Nanobody mutations against NADH-flavin reductase

The target, NADH-flavin reductase from Betaproteobacteria (possibly a single domain of it): MVVGGAGSLEVAPGVQLVDTPEFPEQWKASALGAREALNLLRAETELNWTLLSPSAMLQPGQRTGQFRLGKDQLLVDAEGNSHISVEDYAVAMIDELEKGEHPRSRFTVGY

The starting nanobody, numbered sequentially along its chain: QVQLVESGGGLVQPGRSLRLSCAASGYDDYFNYMAWYRQAPGKQRELVASIYGNFFTKYADSVKGRFTISRDNGKNTVYLQMNSLKPEDTAVYYCNVEFDDYWGQGTQVTVSS

Folding the sequences together gives this model.
């Protein structure tokens, strides 16, 4: 189980979040590194890896147990914002360790 | 069942403006991605503009600076403001949500003297 970044999530067909002009320059190097890590994992043939990408904003908040899961597209809420608390990100990660529903794949979590 | 209904098309003279609307119903969640595509006779369908959440927009080069995509805050309605219309903008305009998942029936825009 690998902690991922949001930068490789799509916001248009073939367009990843990190590649948008709106992506903050200060976070670009780490987001590109996280994308490269996902690319390396996708080439893996022996390990049963799973990677969980957060929403665009990952911040301390509340453990609610109420969130949505997605695959390769950035999740947004009713206000058009992409966010998840650190506490609920951890819940989603533990749920996957227990259930194993995303073998050899990336998934994402958001409100 | 998701339904997309476009409106606002019509016949206009070059240089004028139109505003397209697309209302979505039958979906219990908010769409992440909303877009307008167009298809002229004998041509392939092409992206005109897209909006993701409230923070990312994309435009075809041919419409940059003339067209603006927007959506209602938290609503499943997307708009296309089309200014300085040209004859080459003549096409059927389609509403699209969730990448290729849902498409509207299309609304005709004709720009002609």
């Amino acid at each position: 189980m690998v902690v991922g970044g949001a930068g490789s999530l799509e916001v248009a067909p073939g367009v990843q979040l990190v590649d948008t002009p709106e992506f903050p320059e200060q976070w670009k190097a780490s987001a590109l590194g996280a994308r490269e890590a996902l690319n390396l994992l996708r080439a893996e043939t022996e390990l049963n890896w799973t990677l969980l990408s957060p929403s665009a904003m990952l911040q301390p908040g509340q453990r609610t147990g109420q969130f949505r899961l997605g695959k390769d597209q950035l999740l947004v809420d009713a206000e058009g914002n992409s966010h998840i608390s650190v506490e609920d990100y951890a819940v989603a990660m533990i749920d996957e360790l227990e259930k194993g529903e995303h073998p050899r794949s990336r998934f994402t979590v958001g409100y | 069942q998701v339904q997309l209904v476009e409106s606002g098309g019509g016949l206009v003279q070059p240089g004028r403006s139109l505003r397209l609307s697309c209302a979505a119903s039958g979906y219990d969640d908010y769409f992440n991605y909303m877009a307008w595509y167009r298809q002229a006779p004998g041509k392939q369908r092409e992206l005109v503009a897209s909006i993701y959440g409230n923070f990312f927009t994309k435009y075809a080069d041919s419409v940059k600076g003339r067209f603006t995509i927007s959506r209602d805050n938290g609503k499943n309605t997307v708009y296309l403001q089309m200014n300085s219309l040209k004859p080459e903008d003549t096409a059927v305009y389609y509403c699209n949500v969730e990448f290729d998942d849902y498409w509207g029936q299309g609304t005709q825009v004709t720009v002609s003297s």

All structures and binding outcomes here are computed predictions, with no measurements behind them.

1. The binder's Y52, in CDR2, packs against target V11, L74 and V76 and hydrogen-bonds to the L74 backbone. Does Y52->W reduce predicted binding? Yes, it reduces it sharply, and no reliable bound arrangement emerges. Tryptophan is bulkier and has no hydroxyl, so it may fit neither the space nor the hydrogen bond.

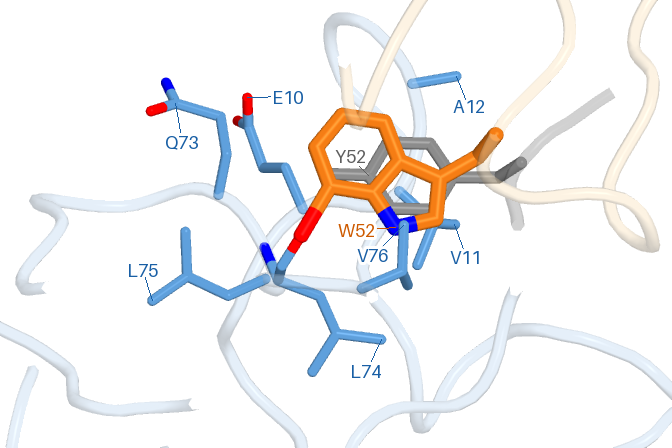
Y52->W beside target V11, L74 and V76, with the old side chain in gray, the new one in orange and target residues in blue. In every panel, a dashed line is a polar contact in that particular model; the text follows the consensus of the predictions, so the two can differ.

2. In the binder's CDR1, Y30 rests on target A78, and Y33 on target A12 and P13. Is Y30->G with Y33->H a predicted upgrade? No, a large downgrade, with no dependable placement on the target. Glycine removes one ring, and histidine makes the other smaller and more polar. This variant alone cannot show which change matters.

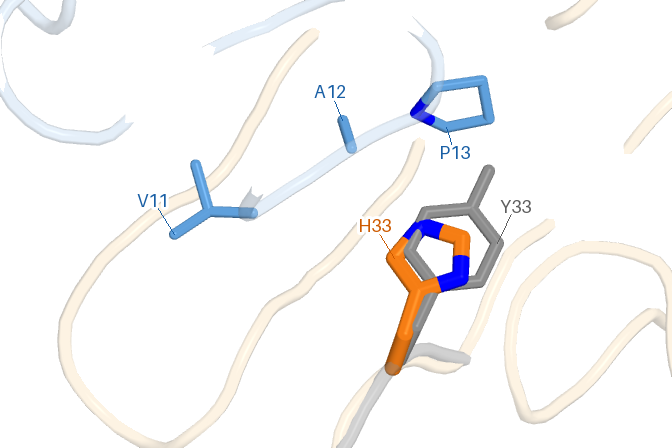
Y33->H with target V11, A12 and P13.

3. The binder's F99, in CDR3, lies against target E10, V11, A12, P13 and Q73. Up, down or flat: predicted binding after F99->D? Far down, and the complex becomes uncertain. Aspartate probably gives up the ring's broad nonpolar contact while bringing a negative charge close to target E10.

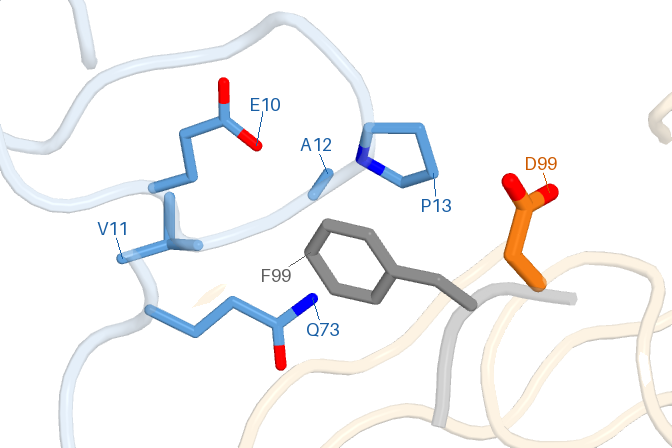
F99->D with target E10, V11, A12, P13 and Q73.

4. The binder's F55, in CDR2, touches target L74 and V76, while F99 covers target E10 to P13 and Q73. How does F55->Y with F99->L affect the modelled bound state? It is strongly destabilised, leaving no trustworthy structure. An added hydroxyl may sit badly among nonpolar side chains, or leucine may cover less than the flat ring does. The two effects cannot be separated.

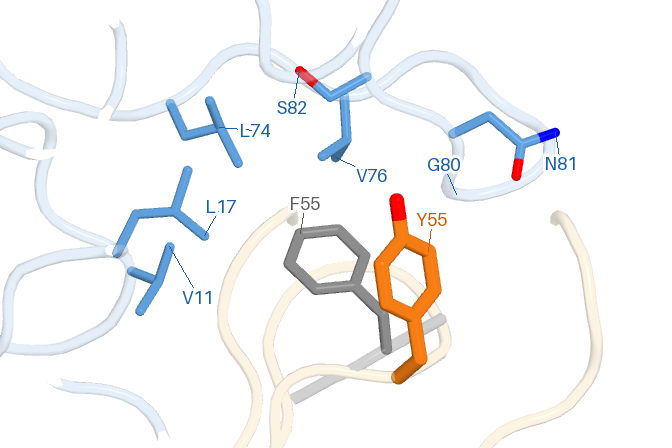
F55->Y with target L17, L74, V76 and their neighbours.

5. The binder's N54, in CDR2, hydrogen-bonds to target N81 and the E79 backbone. It also nestles against target G80, with a hydrogen bond between their backbones. What happens to predicted binding with N54->W? It gets much weaker, and the nanobody finds no convincing position. A large ring probably cannot reproduce the close polar fit of a small amide against this loop.

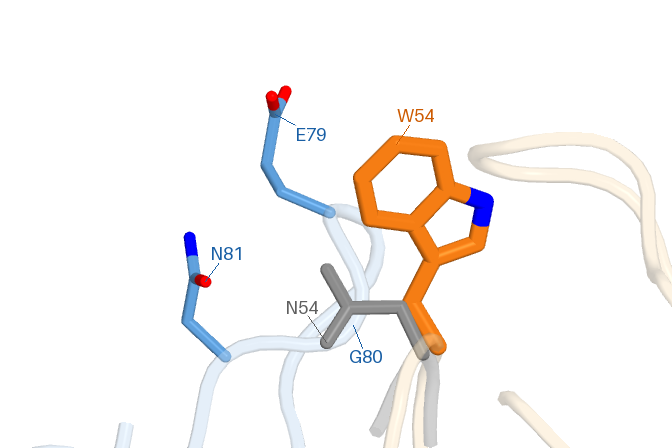
N54->W with target E79, G80 and N81.

6. The binder's Y52 combines packing on target V11, L74 and V76 with a hydrogen bond to the L74 backbone. Is the Y52->Q variant expected to be a poorer binder than the running best? Yes, a much poorer one, with no settled binding geometry. Glutamine can form hydrogen bonds, but its flexible chain is likely a poor substitute for a ring among these nonpolar residues.

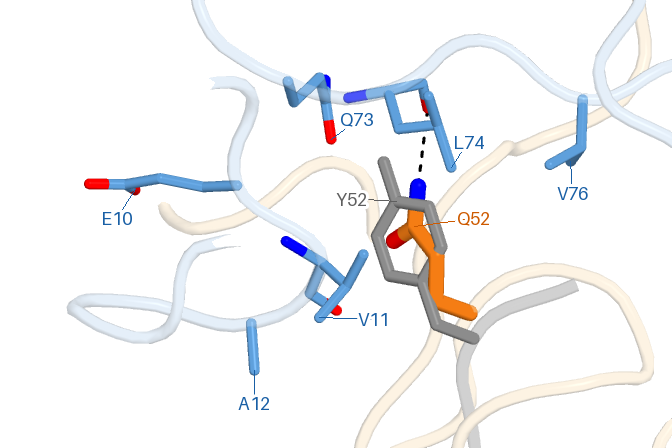
Y52->Q with target V11, Q73, L74 and V76.

7. The binder's N32, in CDR1, touches target V76 and hydrogen-bonds to its backbone, whereas E98, in CDR3, makes no consistent contact. Does N32->F with E98->Y reduce predicted binding? Yes, greatly, and no credible complex results. Phenylalanine has no hydrogen-bonding side chain and may crowd target V76, though an indirect effect of the mutation at 98 is also possible.

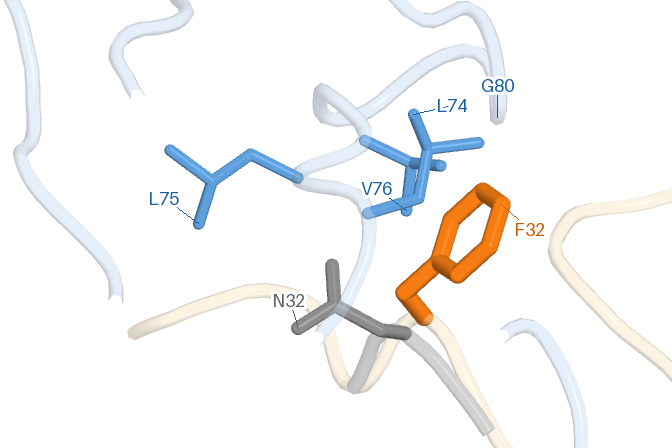
N32->F with target L74, L75, V76 and G80, with the variant laid onto the earlier design's pose.

8. The binder's F56, in CDR2, packs against target V11, V15 and T20, and Y52 against target V11, L74 and V76. Is Y52->Q with F56->Y a predicted upgrade? No, a downgrade. Q52 keeps V11, L74 and the backbone hydrogen bond but loses V76, while Y56 adds target A12. Binder N32 also reaches target Q73, and binder F55 reaches target A56 and N81. The setback is milder than with Y52->Q alone, suggesting that Y56 partly compensates.

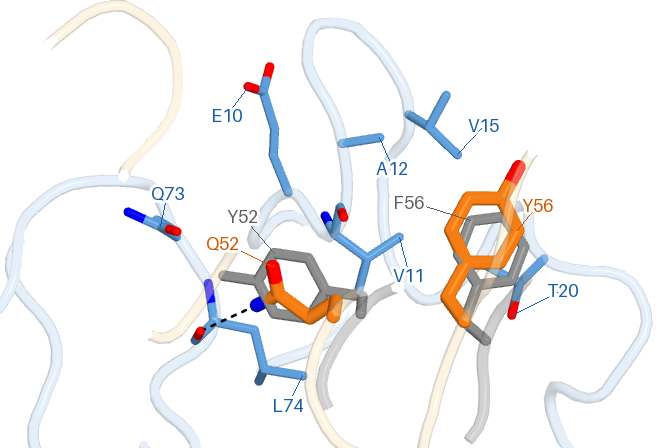
F56->Y and Y52->Q with target V11, A12, V15, T20 and L74.

9. In the running best, still the starting design, binder F56 touches target V11, V15 and T20. Up, down or flat: predicted binding after F56->Y alone? Up, and this variant becomes the running best. Y56 keeps all three contacts and adds target A12. Binder N54 gains another hydrogen bond to the target G80 backbone, and binder F55 gains contact with target L17 and A56. Tyrosine preserves the aromatic packing and may seat the whole of CDR2 more snugly.

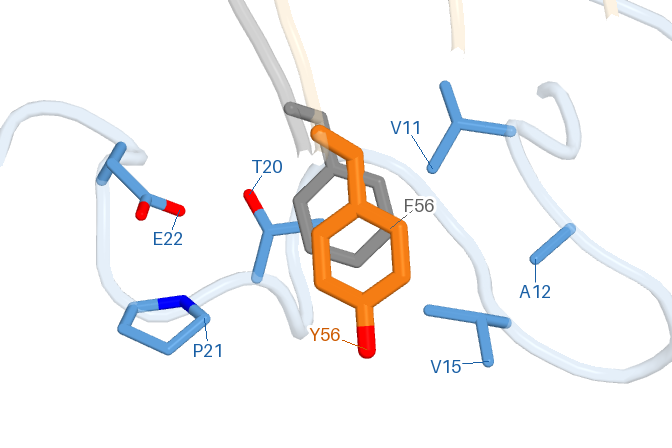
F56->Y with target V11, A12, V15 and T20.

10. The binder's N54 hydrogen-bonds along target E79 to N81, and F99 rests on target E10 to P13 and Q73. How does N54->L with F99->Y affect the modelled bound state? It is greatly destabilised, and the nanobody's position is left in doubt. Leucine is close to asparagine in size but has no polar group, and the new hydroxyl at 99 may lack room or a partner. Either could be responsible.

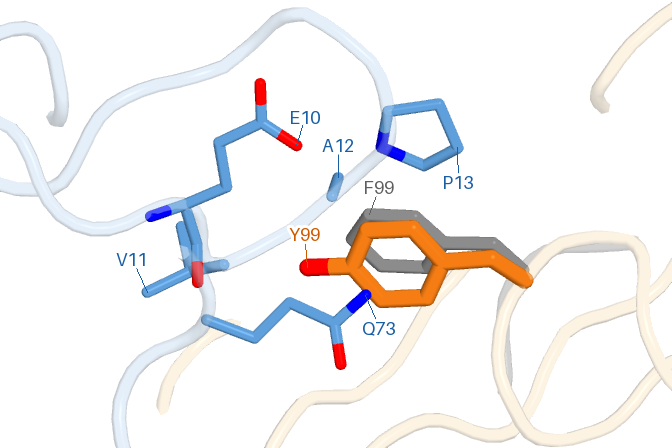
F99->Y with target E10, V11, A12, P13 and Q73.

11. With Y56 in place, binder Y52 still contacts target V11, L74 and V76 and bonds to the L74 backbone. What happens to predicted binding with Y52->N? It gets far weaker, with no reliable complex to inspect. Asparagine is even shorter than glutamine and probably cannot fill the space that tyrosine occupies.

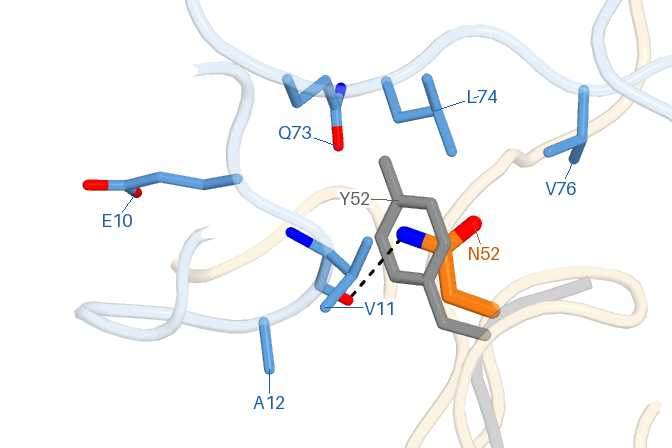
Y52->N with target V11, Q73, L74 and V76.

12. Binder Y52 meets target V11, L74 and V76, and binder F99 meets target E10 to P13 and Q73. Is the variant with Y52->F and F99->Y expected to bind more poorly than the running best? Yes, far more poorly, and its placement is uncertain. Both rings survive, so the hydroxyls seem to matter. Removing one at 52 may cost the bond to the L74 backbone, and adding one at 99 may disturb packing. Neither mutation is tested alone.

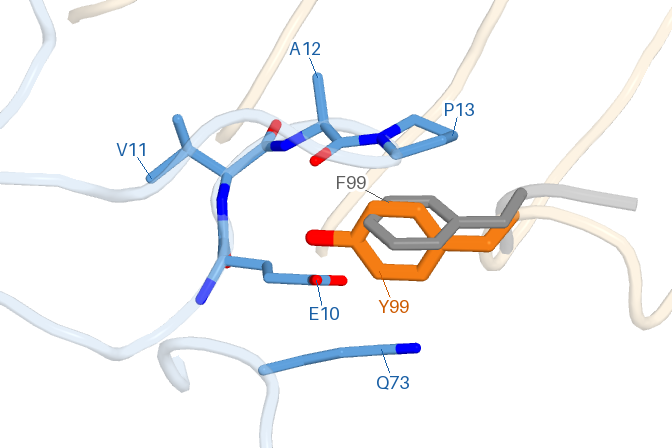
F99->Y with target E10 to P13 and Q73.

13. The binder's Y30 leans on target A78. Does Y30->G alone reduce predicted binding? No, binding holds at about the same level, and the running best keeps Y30. G30 makes no lasting contact, so the tyrosine's packing appears dispensable. This points to Y33->H as the likelier problem in variant 2, although that variant also lacked Y56.

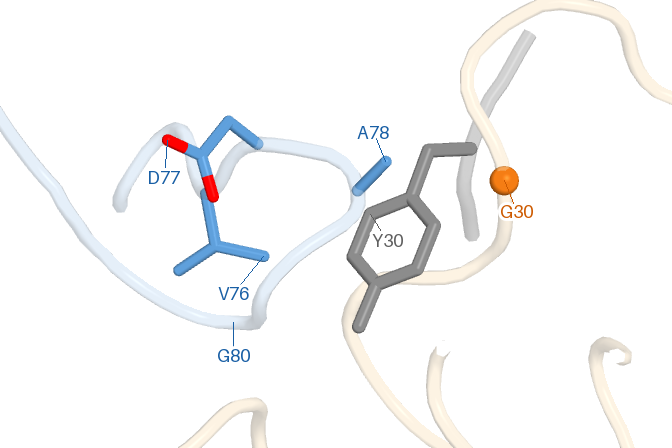
Y30->G with target V76, D77, A78 and G80.

14. Binder Y30 touches target A78, and binder Y56 covers target V11, A12, V15 and T20. Is Y30->K with Y56->R a predicted upgrade? No, a steep downgrade, without a believable bound structure. Since position 30 tolerates losing its ring, suspicion falls on arginine, which brings a charge to a largely nonpolar patch. A contribution from the lysine cannot be excluded.

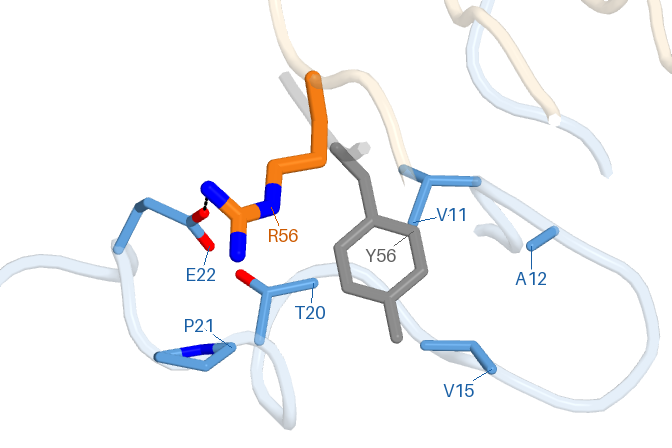
Y56->R with target V11, A12, V15, T20, P21 and E22.

15. The binder's N54 hydrogen-bonds to target N81 and to the backbone of E79 and G80. Up, down or flat: predicted binding after N54->D? Far down. D54 only grazes E79 and G80, and binder F55 loses its contacts with target L17, A56 and N81. Aspartate has nearly the same shape as asparagine, but its side chain cannot donate hydrogen bonds to backbone carbonyls, and its charge may be repelled by E79.

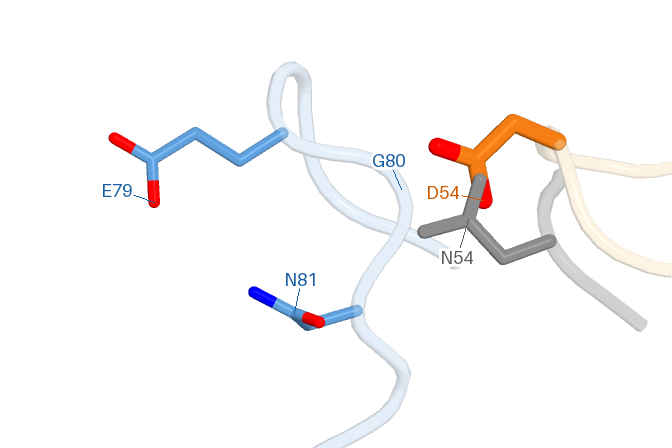
N54->D with target E79, G80 and N81.

16. In the running best, binder F55 touches target L17, A56, L74, V76, N81 and S82. How does F55->I affect the modelled bound state? It is stabilised, and this variant becomes the running best. I55 packs only against L74. Binder N54 loses its extra hydrogen bond to the target G80 backbone, and the binder's framework residue N73 loses contact with target E79. The contacts do not explain the gain, though a smaller nonpolar side chain may fit with less strain.

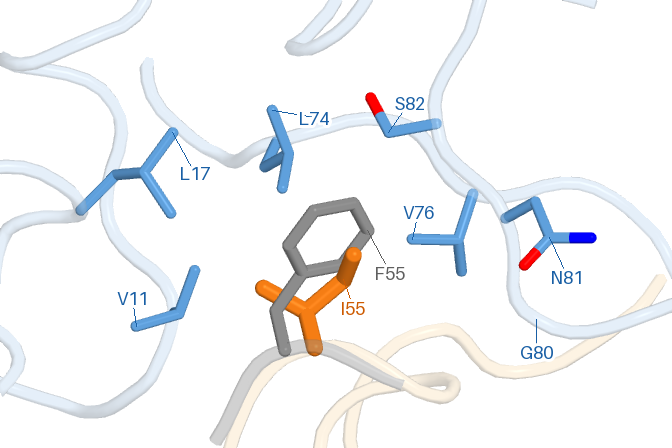
F55->I with target L17, L74, V76, N81 and S82.

17. Binder Y30 now lies against target D77 and A78, while binder N32 touches target V76 and hydrogen-bonds to its backbone. What happens to predicted binding with Y30->H and N32->S? It improves, and both mutations are kept. H30 retains the packing and adds hydrogen bonds to the backbone of V76 and D77, while S32 only brushes target L74 and V76. Histidine seems to take over the bond to V76, perhaps with serine making room, but neither mutation can be credited alone.

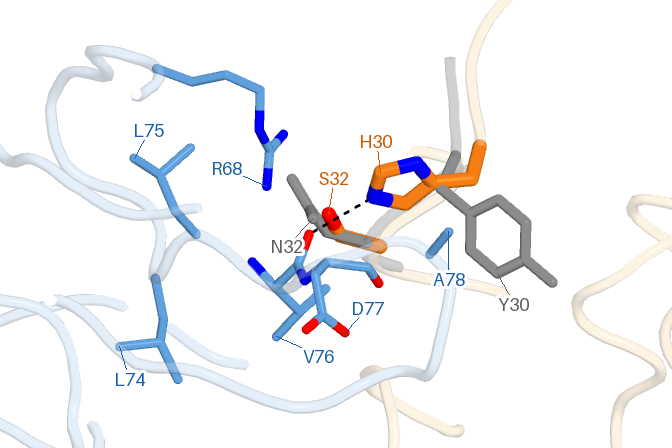
Y30->H and N32->S with target L74, V76, D77 and A78.

The best design overall carries Y30->H, N32->S, F55->I and F56->Y. It has a confidently modelled interface and is predicted to bind far better than the starting nanobody.

Its sequence: QVQLVESGGGLVQPGRSLRLSCAASGYDDHFSYMAWYRQAPGKQRELVASIYGNIYTKYADSVKGRFTISRDNGKNTVYLQMNSLKPEDTAVYYCNVEFDDYWGQGTQVTVSS

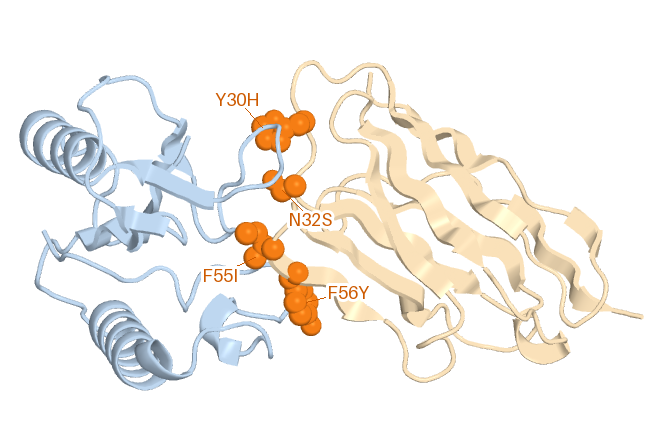
The whole final complex, with the target in pale blue, the binder in pale orange and the side chains that differ from the start as orange spheres.

Against this target, the predictions favor aromatic rings around the loop that runs from target E10 to V15. Binder F99 covers E10 to P13 along with Q73, Y33 rests on A12 and P13, and Y56 does better than phenylalanine against V11, A12, V15 and T20. Binder Y52 links this patch to target L74 and V76. It seems to need both a ring of the right size and a hydrogen-bonding group, since tryptophan, glutamine and asparagine each fall well short.

Along target V76 to N81, the predictions favor neutral polar side chains that can bond to the backbone. Asparagine suits binder position 54, and histidine at 30 works in combination with a small serine at 32. At binder position 55, a compact isoleucine against target L74 is preferred to phenylalanine despite touching less of the target.

The predictions argue most directly against aspartate at binder position 54 or 99, tryptophan at 52 or 54, and replacing the ring at 52 with an amide. Histidine at 33, arginine at 56, phenylalanine at 32 or 52, tyrosine at 55, leucine at 54, and leucine or tyrosine at 99 also call for caution, though each appears only alongside another mutation.